# Variants of a minibinder against a HopJ type III effector

The target was the HopJ type III effector protein from Marinobacter.

Target sequence: MNVNDALRIHLASLDGGHGDFGDTLALVERHFTYQPTGFHNGPEFNAAGENMGSCKVFGIAQYCSLNEADTLKLFAQHYQQVLDNPADESHANIRQFISTGWSGIRFENAPLRLRETPPEPDTREGTHS

Starting binder sequence: MLEEFKALVEWLRKQEPAYRRRAVKELRYAVHDYFSPLSSAEAREIFDRMARMLHELEPEIDV

Co-folded model of the target and the binder:
């Protein structure tokens, strides 16, 4: 399955009230090699290797051309925590992305490289025997 | 501008943590607002260096 289809299935699961942020990170790991990089999110700067969950979410969402609303859904329970606590300062990258969206995001280097997937086992030859 | 900004960062380093944290938060927005309408490569470089200095002084650790 290509990453775009897998991401859309994951988003549908999140919309249905299933899955969590761990599933978002697993999806990224399944399809990409993570390459730590610095990135800007409006006024926020994140150094390479810091806030890796945010880096990975913004990385896969940008790779798949997600809009801002769908990107926020990938944070799952952490996005809900931001919505539930508007006066809190936790999850600065989520709060900042609500404010500046894609116009504020700039990676210093490519955060994700698509994995070369080995050919899947051939299922026509009696894997069902 | 960078030398004056660097001097401000070094002065903030010596301040109380709560004051420094609040000042850095305000500076992030001020620096961003100043540079965001500018499109030159030089302006971007200055913004990037200032943003990095503020981060190194008060990192924001998150998901």
């Amino acid at each position: 399955m290509n990453v775009n289809d897998a991401l859309r299935i994951h988003l549908a699961s999140l919309d249905g009230g299933h899955g969590d942020f761990g599933d978002t990170l697993a999806l990224v790991e399944r399809h990409f090699t993570y390459q730590p990089t610095g990135f800007h999110n409006g006024p926020e700067f994140n150094a390479a290797g810091e806030n890796m969950g945010s880096c990975k979410v913004f990385g896969i969402a940008q790779y798949c051309s997600l809009n801002e609303a769908d990107t926020l859904k990938l944070f799952a329970q952490h996005y809900q925590q931001v919505l539930d606590n508007p006066a809190d300062e936790s999850h600065a990258n989520i709060r900042q992305f609500i404010s500046t969206g894609w116009s504020g995001i700039r990676f210093e280097n490519a955060p994700l490289r698509l994995r070369e997937t080995p050919p899947e086992p051939d299922t026509r030859e009696g894997t069902h025997s | 501008m960078l030398e004056e900004f660097k001097a401000l960062v070094e002065w903030l380093r010596k301040q109380e943590p709560a004051y420094r944290r609040r000042a850095v938060k305000e500076l992030r927005y001020a620096v961003h607002d100043y540079f965001s309408p500018l499109s030159s490569a030089e302006a971007r470089e200055i913004f990037d260096r200032m943003a990095r200095m503020l981060h190194e002084l008060e990192p924001e650790i998150d998901v």

All structures described here, and all gains, losses and ties in binding, were computed rather than measured.

## 1. A51S + D62Y

In the starting binder, the first incumbent, Ala51 grazed target His40 and Phe45, while Asp62 hydrogen-bonded to target Asn51, His91, Ala92 and Asn93. The mutant bearing A51S + D62Y was predicted to engage the target far less tightly. It could not be placed reliably, perhaps because tyrosine cannot reproduce a small carboxylate's bonds to a loop backbone.

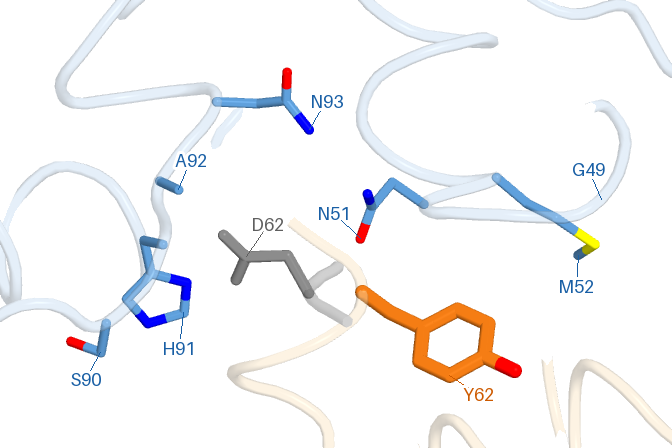
D62Y, with the old side chain gray, the new one orange, and target residues, including Asn51, His91 and Ala92, blue. Here and below, any dashes link polar atoms that lie close in one sampled model; some don't hold up in repeat predictions, and the text doesn't count them.

## 2. Y29E + F47Y

Binder Tyr29 lay against target Pro43 and hydrogen-bonded to Gln96, and binder Phe47 rested on target His40. The computed effect of Y29E + F47Y on binding was strongly negative. No dependable model of the complex emerged, so contacts could not explain the loss.

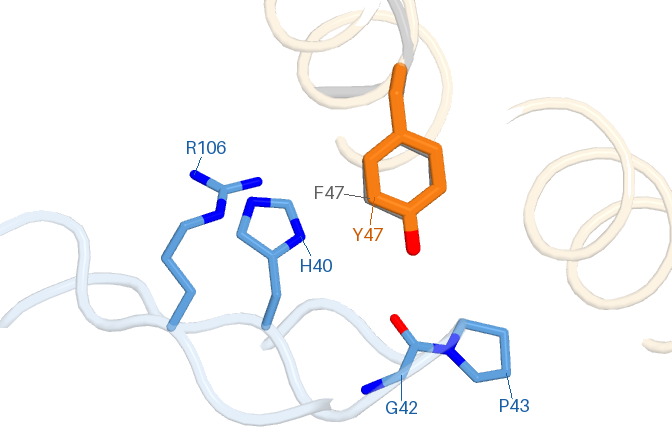
F47Y, superposed on the incumbent's pose, near target His40, Gly42 and Pro43.

## 3. H55F + E60R

Binder His55 hydrogen-bonded to target Glu50 and the Phe45 backbone, and binder Glu60 contacted target Asn51 and Ala92. For H55F + E60R, modelled binding was far stronger, and this mutant became the incumbent. Phe55 lay across target Phe45, Asn46, Ala47 and Glu50, while Arg60 formed a salt bridge with target Glu44 and a hydrogen bond to the Glu89 backbone. The charge reversal probably suited this acidic surface.

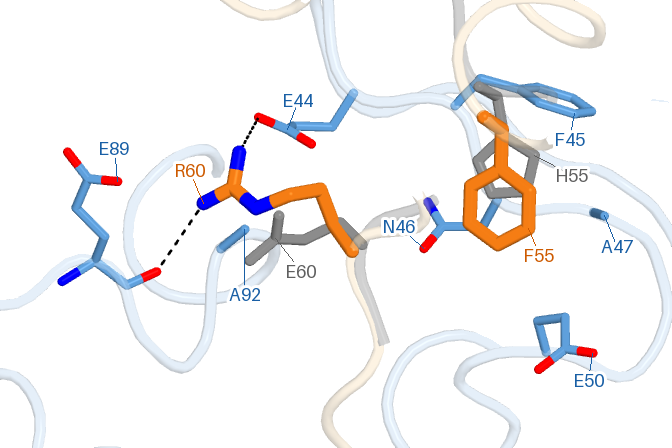
H55F + E60R among target Glu44, Phe45, Glu50 and Glu89.

## 4. R60K + I61E

Binder Arg60 reached target Glu44 and Glu89, and binder Ile61 leaned on target Glu50. According to the model, R60K + I61E likely diminished binding greatly. Lys60 made neither of those contacts despite its positive charge, and Glu61 set a carboxylate beside target Glu50. Shorter reach and charge repulsion may both have contributed.

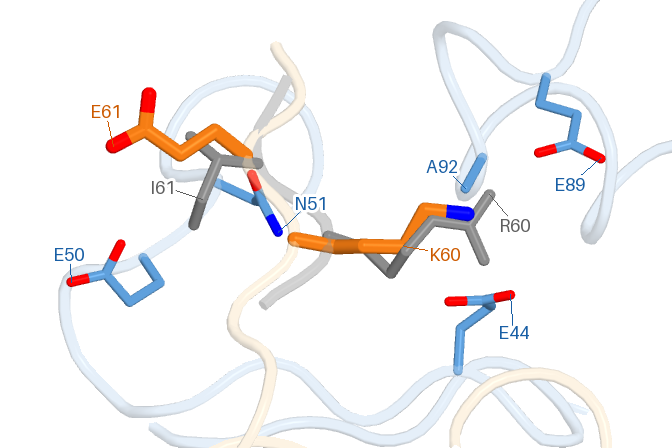
R60K + I61E near target Glu44, Glu50 and Asn51.

## 5. H32W + I46T

Binder His32 sat against target Gly42 and Pro43, whereas binder Ile46 had no persistent partner. The predicted consequence of H32W + I46T for complex formation was a gain, and both mutations were carried forward. Trp32 met the same target residues, and Thr46 made no lasting contact. The larger indole may have covered the glycine-proline loop better, although its contribution was not isolated.

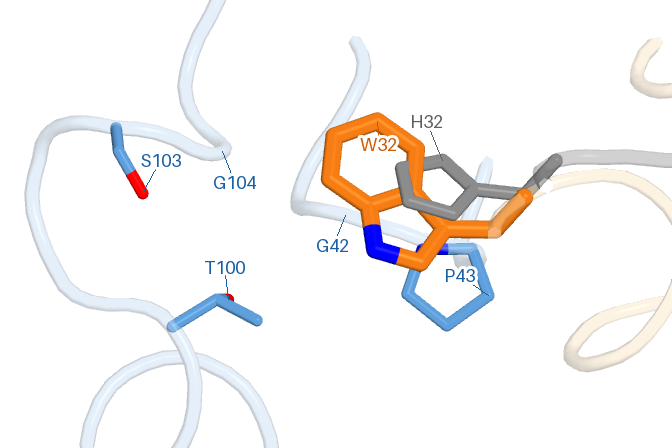
H32W beside target Gly42, Pro43 and Gly104.

## 6. Y29Q + F55H

Binder Tyr29 rested on target Pro43, and binder Phe55 on the target patch around Phe45. The mutant bearing Y29Q + F55H was predicted to bind more tightly than the incumbent and replaced it. Gln29 only brushed Pro43, His55 recovered its hydrogen bonds to target Phe45 and Glu50, and binder Arg28 again paired with target Glu44. These polar contacts may explain the gain, which also hinted that mutant 3 owed more to Arg60 than to Phe55.

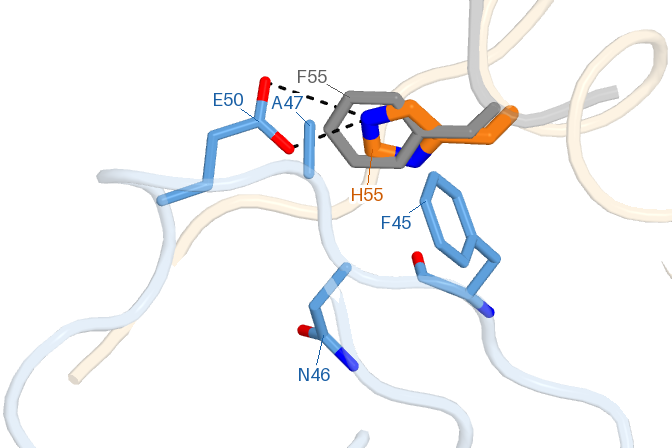
F55H beside target Phe45, Asn46, Ala47 and Glu50.

## 7. R13K + E16D

Neither Arg13, in the binder's first helix, nor Glu16, in the following loop, held a contact with the target. The computed effect of R13K + E16D was roughly neutral, and the incumbent was retained. The new residues also lacked target partners, which presumably made these charge-preserving substitutions easy to tolerate.

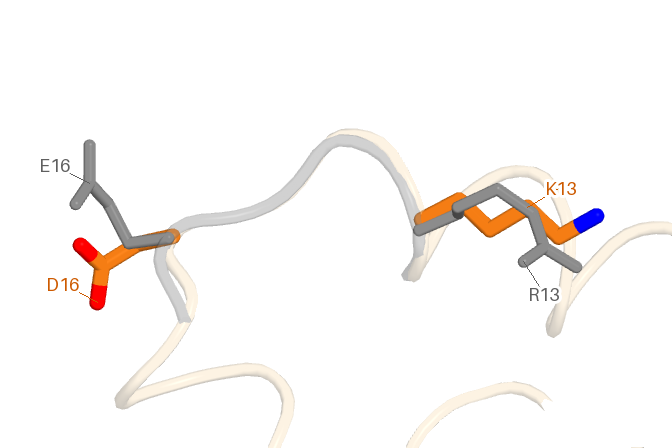
R13K + E16D, with no target residue near enough to draw.

## 8. D48E + A51E

In the binder's third helix, Asp48 hydrogen-bonded to target His40 and paired with Arg106, while Ala51 skimmed target His40 and Phe45. For D48E + A51E, modelled binding was far weaker than the incumbent's. Glu48 kept the salt bridge, but the His40 hydrogen bond passed to Glu51, and binder Trp32, Phe47 and His55 each lost a contact. The longer side chains may have pushed the helix out of position.

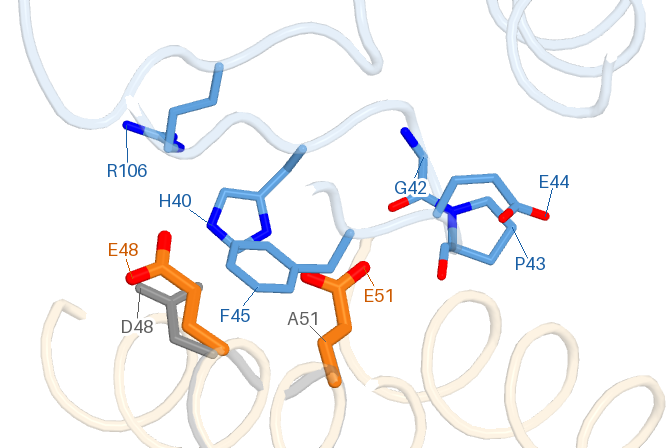
D48E + A51E facing target His40, Phe45 and Arg106.

## 9. W32L + D62I

Binder Trp32 now covered target Gly42, Pro43 and Gly104, and binder Asp62 hydrogen-bonded to the backbone of target His91 and Ala92. The model indicated that W32L + D62I likely weakened binding severely. It gave no trustworthy arrangement of the complex. The loss of either the broad ring or the hydrogen-bonding carboxylate could have been responsible.

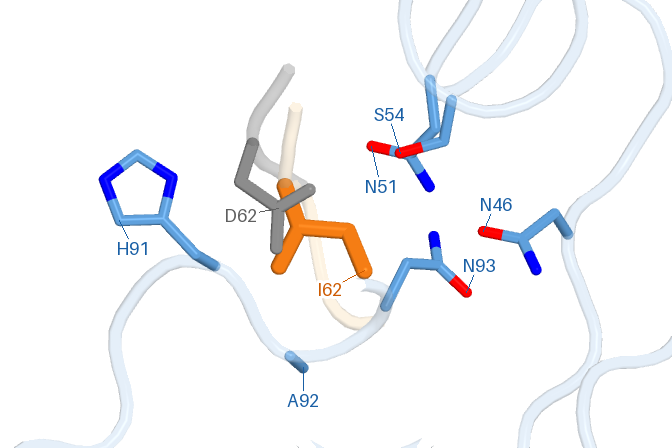
D62I near target Asn51, His91, Ala92 and Asn93.

## 10. R60G + V63T

In the binder's tail, Arg60 contacted target Glu44, Asn51 and Ala92, and Val63 nestled among target Phe21, Phe75, His78 and His91. The predicted consequence of R60G + V63T was a loss of binding. Neither new residue held a contact, and binder Ile61 left target Glu50. Glycine's flexibility and threonine's polarity plausibly combined to release the tail.

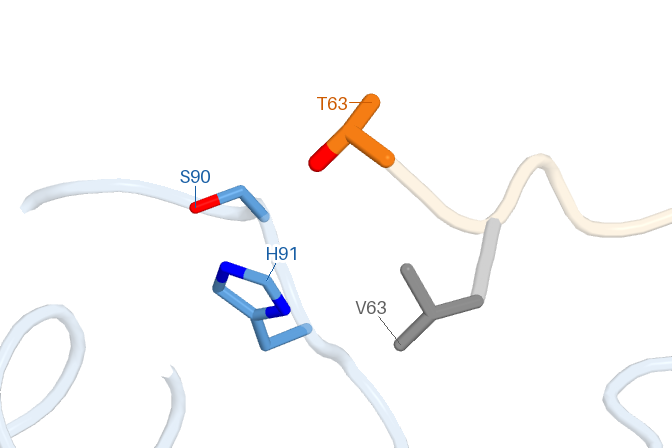
V63T near target Ser90 and His91, with the incumbent superposed on the mutant's pose.

## 11. F47Y + R60L

Binder Phe47 lay on target His40, and binder Arg60 paired with target Glu44. The mutant bearing F47Y + R60L was predicted to engage the target less tightly than the incumbent. Tyr47 added a hydrogen bond to the target's Gly42 backbone, but Leu60 could form no salt bridge, and binder His55 lost its bond to target Phe45. The losses apparently outweighed the added contacts.

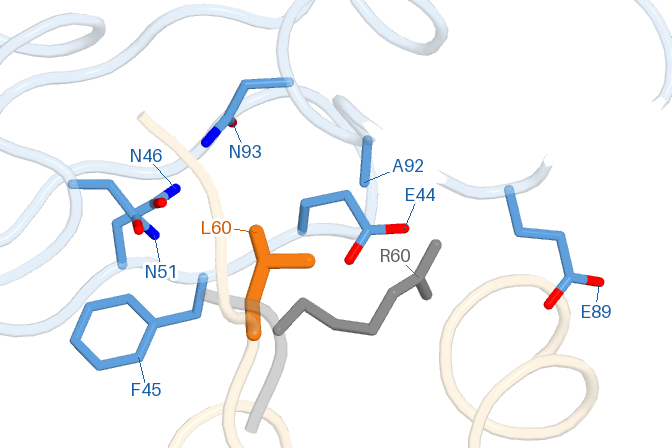
R60L near target Glu44, Asn51 and Ala92.

## 12. A51M + R60Q

Binder Ala51 lightly touched target His40 and Phe45, while binder Arg60 offset the charge of target Glu44. The computed effect of A51M + R60Q on binding was strongly negative. Met51 reached target Pro43, Gln60 offered Glu44 only a hydrogen bond, and binder Arg28 lost its salt bridge. Crowding at position 51 and the missing charge were both plausible causes.

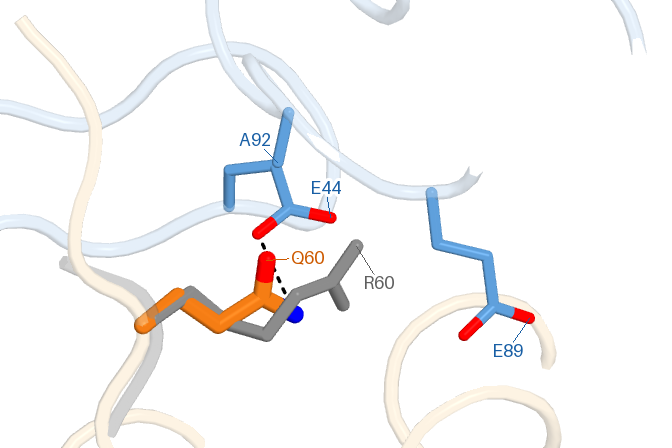
R60Q beside target Glu44, Glu89 and Ala92.

## 13. W32M + D48Y

Binder Trp32 spanned target Gly42, Pro43 and Gly104, and binder Asp48 linked target His40 and Arg106. For W32M + D48Y, modelled binding was weaker than the incumbent's. Met32 no longer reached Gly104, and Tyr48 lay against His40 and Arg106 without a hydrogen bond or salt bridge. Packing alone was probably a poor substitute for those polar bonds.

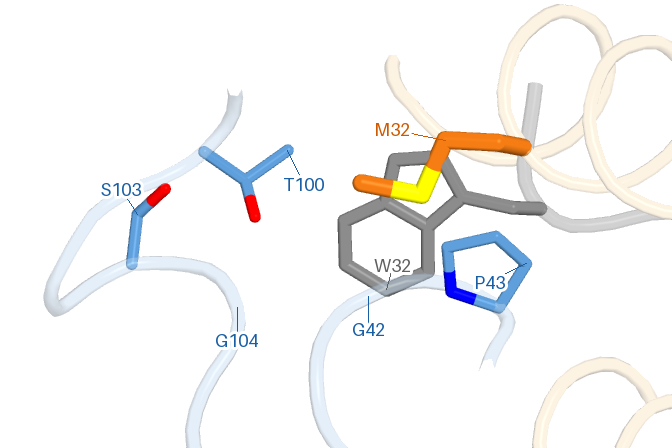
W32M beside target Gly42, Pro43 and Gly104.

## 14. Q29Y + R52F

Binder Gln29 scarcely met target Pro43, while binder Arg52 lay along target Phe45 and paired with Glu108. According to the model, Q29Y + R52F likely diminished binding. Tyr29 settled on Pro43 and Phe52 on Phe45, but the salt bridge disappeared, as did the bond from binder His55 to target Phe45. Either mutation could have been responsible, and a cost for Tyr29 would agree with mutant 6.

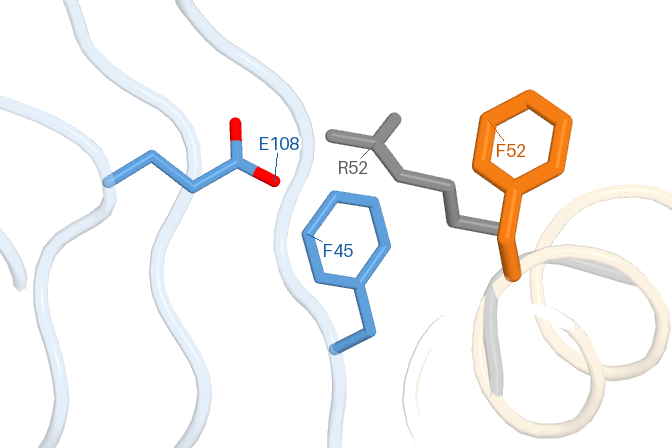
R52F beside target Phe45 and Glu108.

## 15. K25M + D62Y

Binder Lys25 formed a salt bridge with target Glu89, and binder Asp62 held the target loop at His91 and Ala92. The predicted consequence of K25M + D62Y was a large loss of binding. Met25 found no partner, Tyr62 shifted to target Glu50 and Asn51, and binder Arg28 and Arg60 lost contacts. Every mutant lacking Asp62 had fared far worse, suggesting that it anchored the tail, although it was never changed alone.

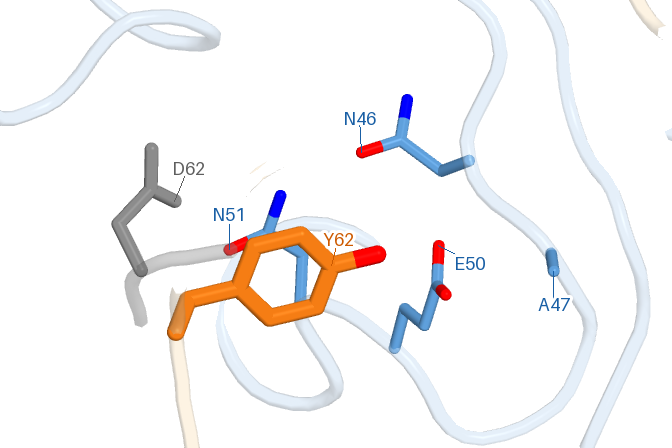
D62Y near target Glu50 and Asn51, with the incumbent superposed on the mutant's pose.

## 16. R52V + V63K

Binder Arg52 contacted target Phe45 and Glu108, and binder Val63 occupied the target's aromatic pocket. The mutant bearing R52V + V63K was predicted to bind far less tightly than the incumbent. Val52 retained only Phe45, while Lys63 kept its backbone bond to target Ser54 but left Phe21, Phe75 and His78. The pocket probably could not accommodate a long, charged side chain.

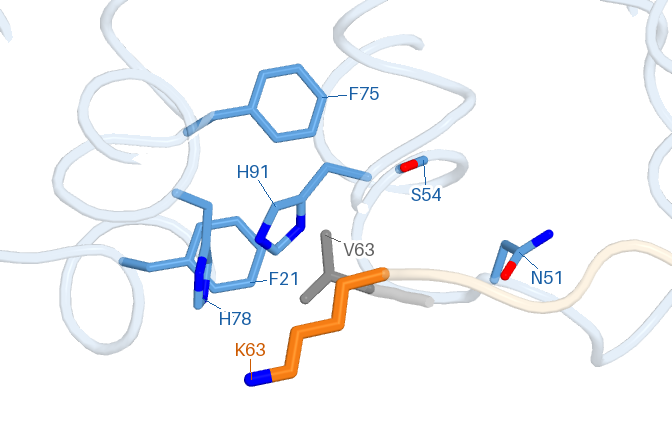
V63K with target Phe21, Ser54, Phe75, His78 and His91.

## 17. R52L + I61Y

Binder Arg52 bridged to target Glu108 alongside Phe45, and binder Ile61 touched target Glu50. The computed effect of R52L + I61Y was about neutral, so the incumbent stayed. Leu52 remained on Phe45 without the salt bridge, and Tyr61 added a hydrogen bond to Glu50. Either the bridge mattered little or the new bond compensated for it.

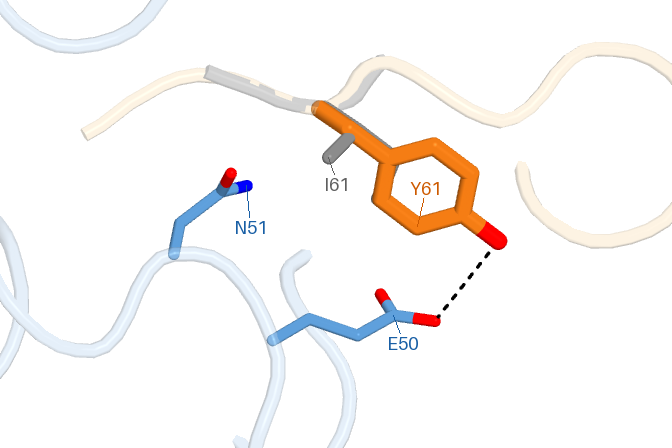
I61Y beside target Glu50 and Asn51.

## Final design and target preferences

Mutant 6 was the best design overall. It differed from the start by Y29Q + H32W + I46T + E60R and was predicted to bind far better, through a confidently modelled interface.

Final binder sequence: MLEEFKALVEWLRKQEPAYRRRAVKELRQAVWDYFSPLSSAEARETFDRMARMLHELEPRIDV

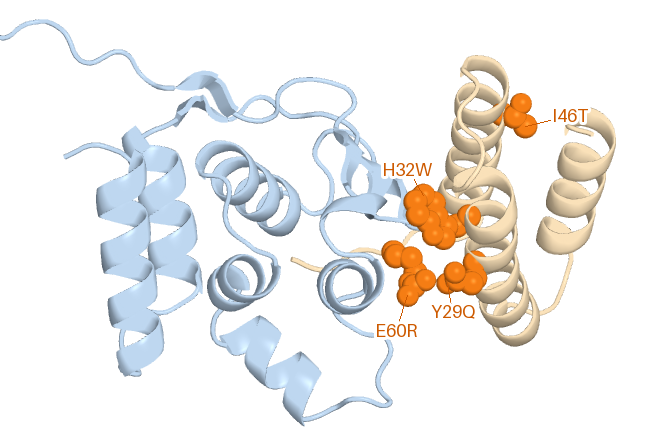
The final complex, with the target pale blue, the binder pale orange and the side chains that differ from the start as orange spheres.

Because mutations came in pairs, preferences at single positions remained inferences. In the binder's tail, the predictions favored arginine at 60 for target Glu44, aspartate at 62 for the target's His91 loop, and a compact hydrophobic residue at 63 for the aromatic pocket. In the second helix, they favored tryptophan at 32 over target Gly42 and Pro43, and possibly glutamine at 29, with binder Lys25 and Arg28 facing target Glu89 and Glu44.

In the third helix, they favored phenylalanine at 47 against target His40, aspartate at 48 between target His40 and Arg106, a small alanine at 51, and histidine at 55 for target Phe45 and Glu50. Leucine at 52 with tyrosine at 61 was tolerated. The predictions argued against replacing binder Arg60 or Asp62, shrinking residue 32, enlarging residue 48 or 51, placing an acid at 61, or putting a polar or charged side chain at 63.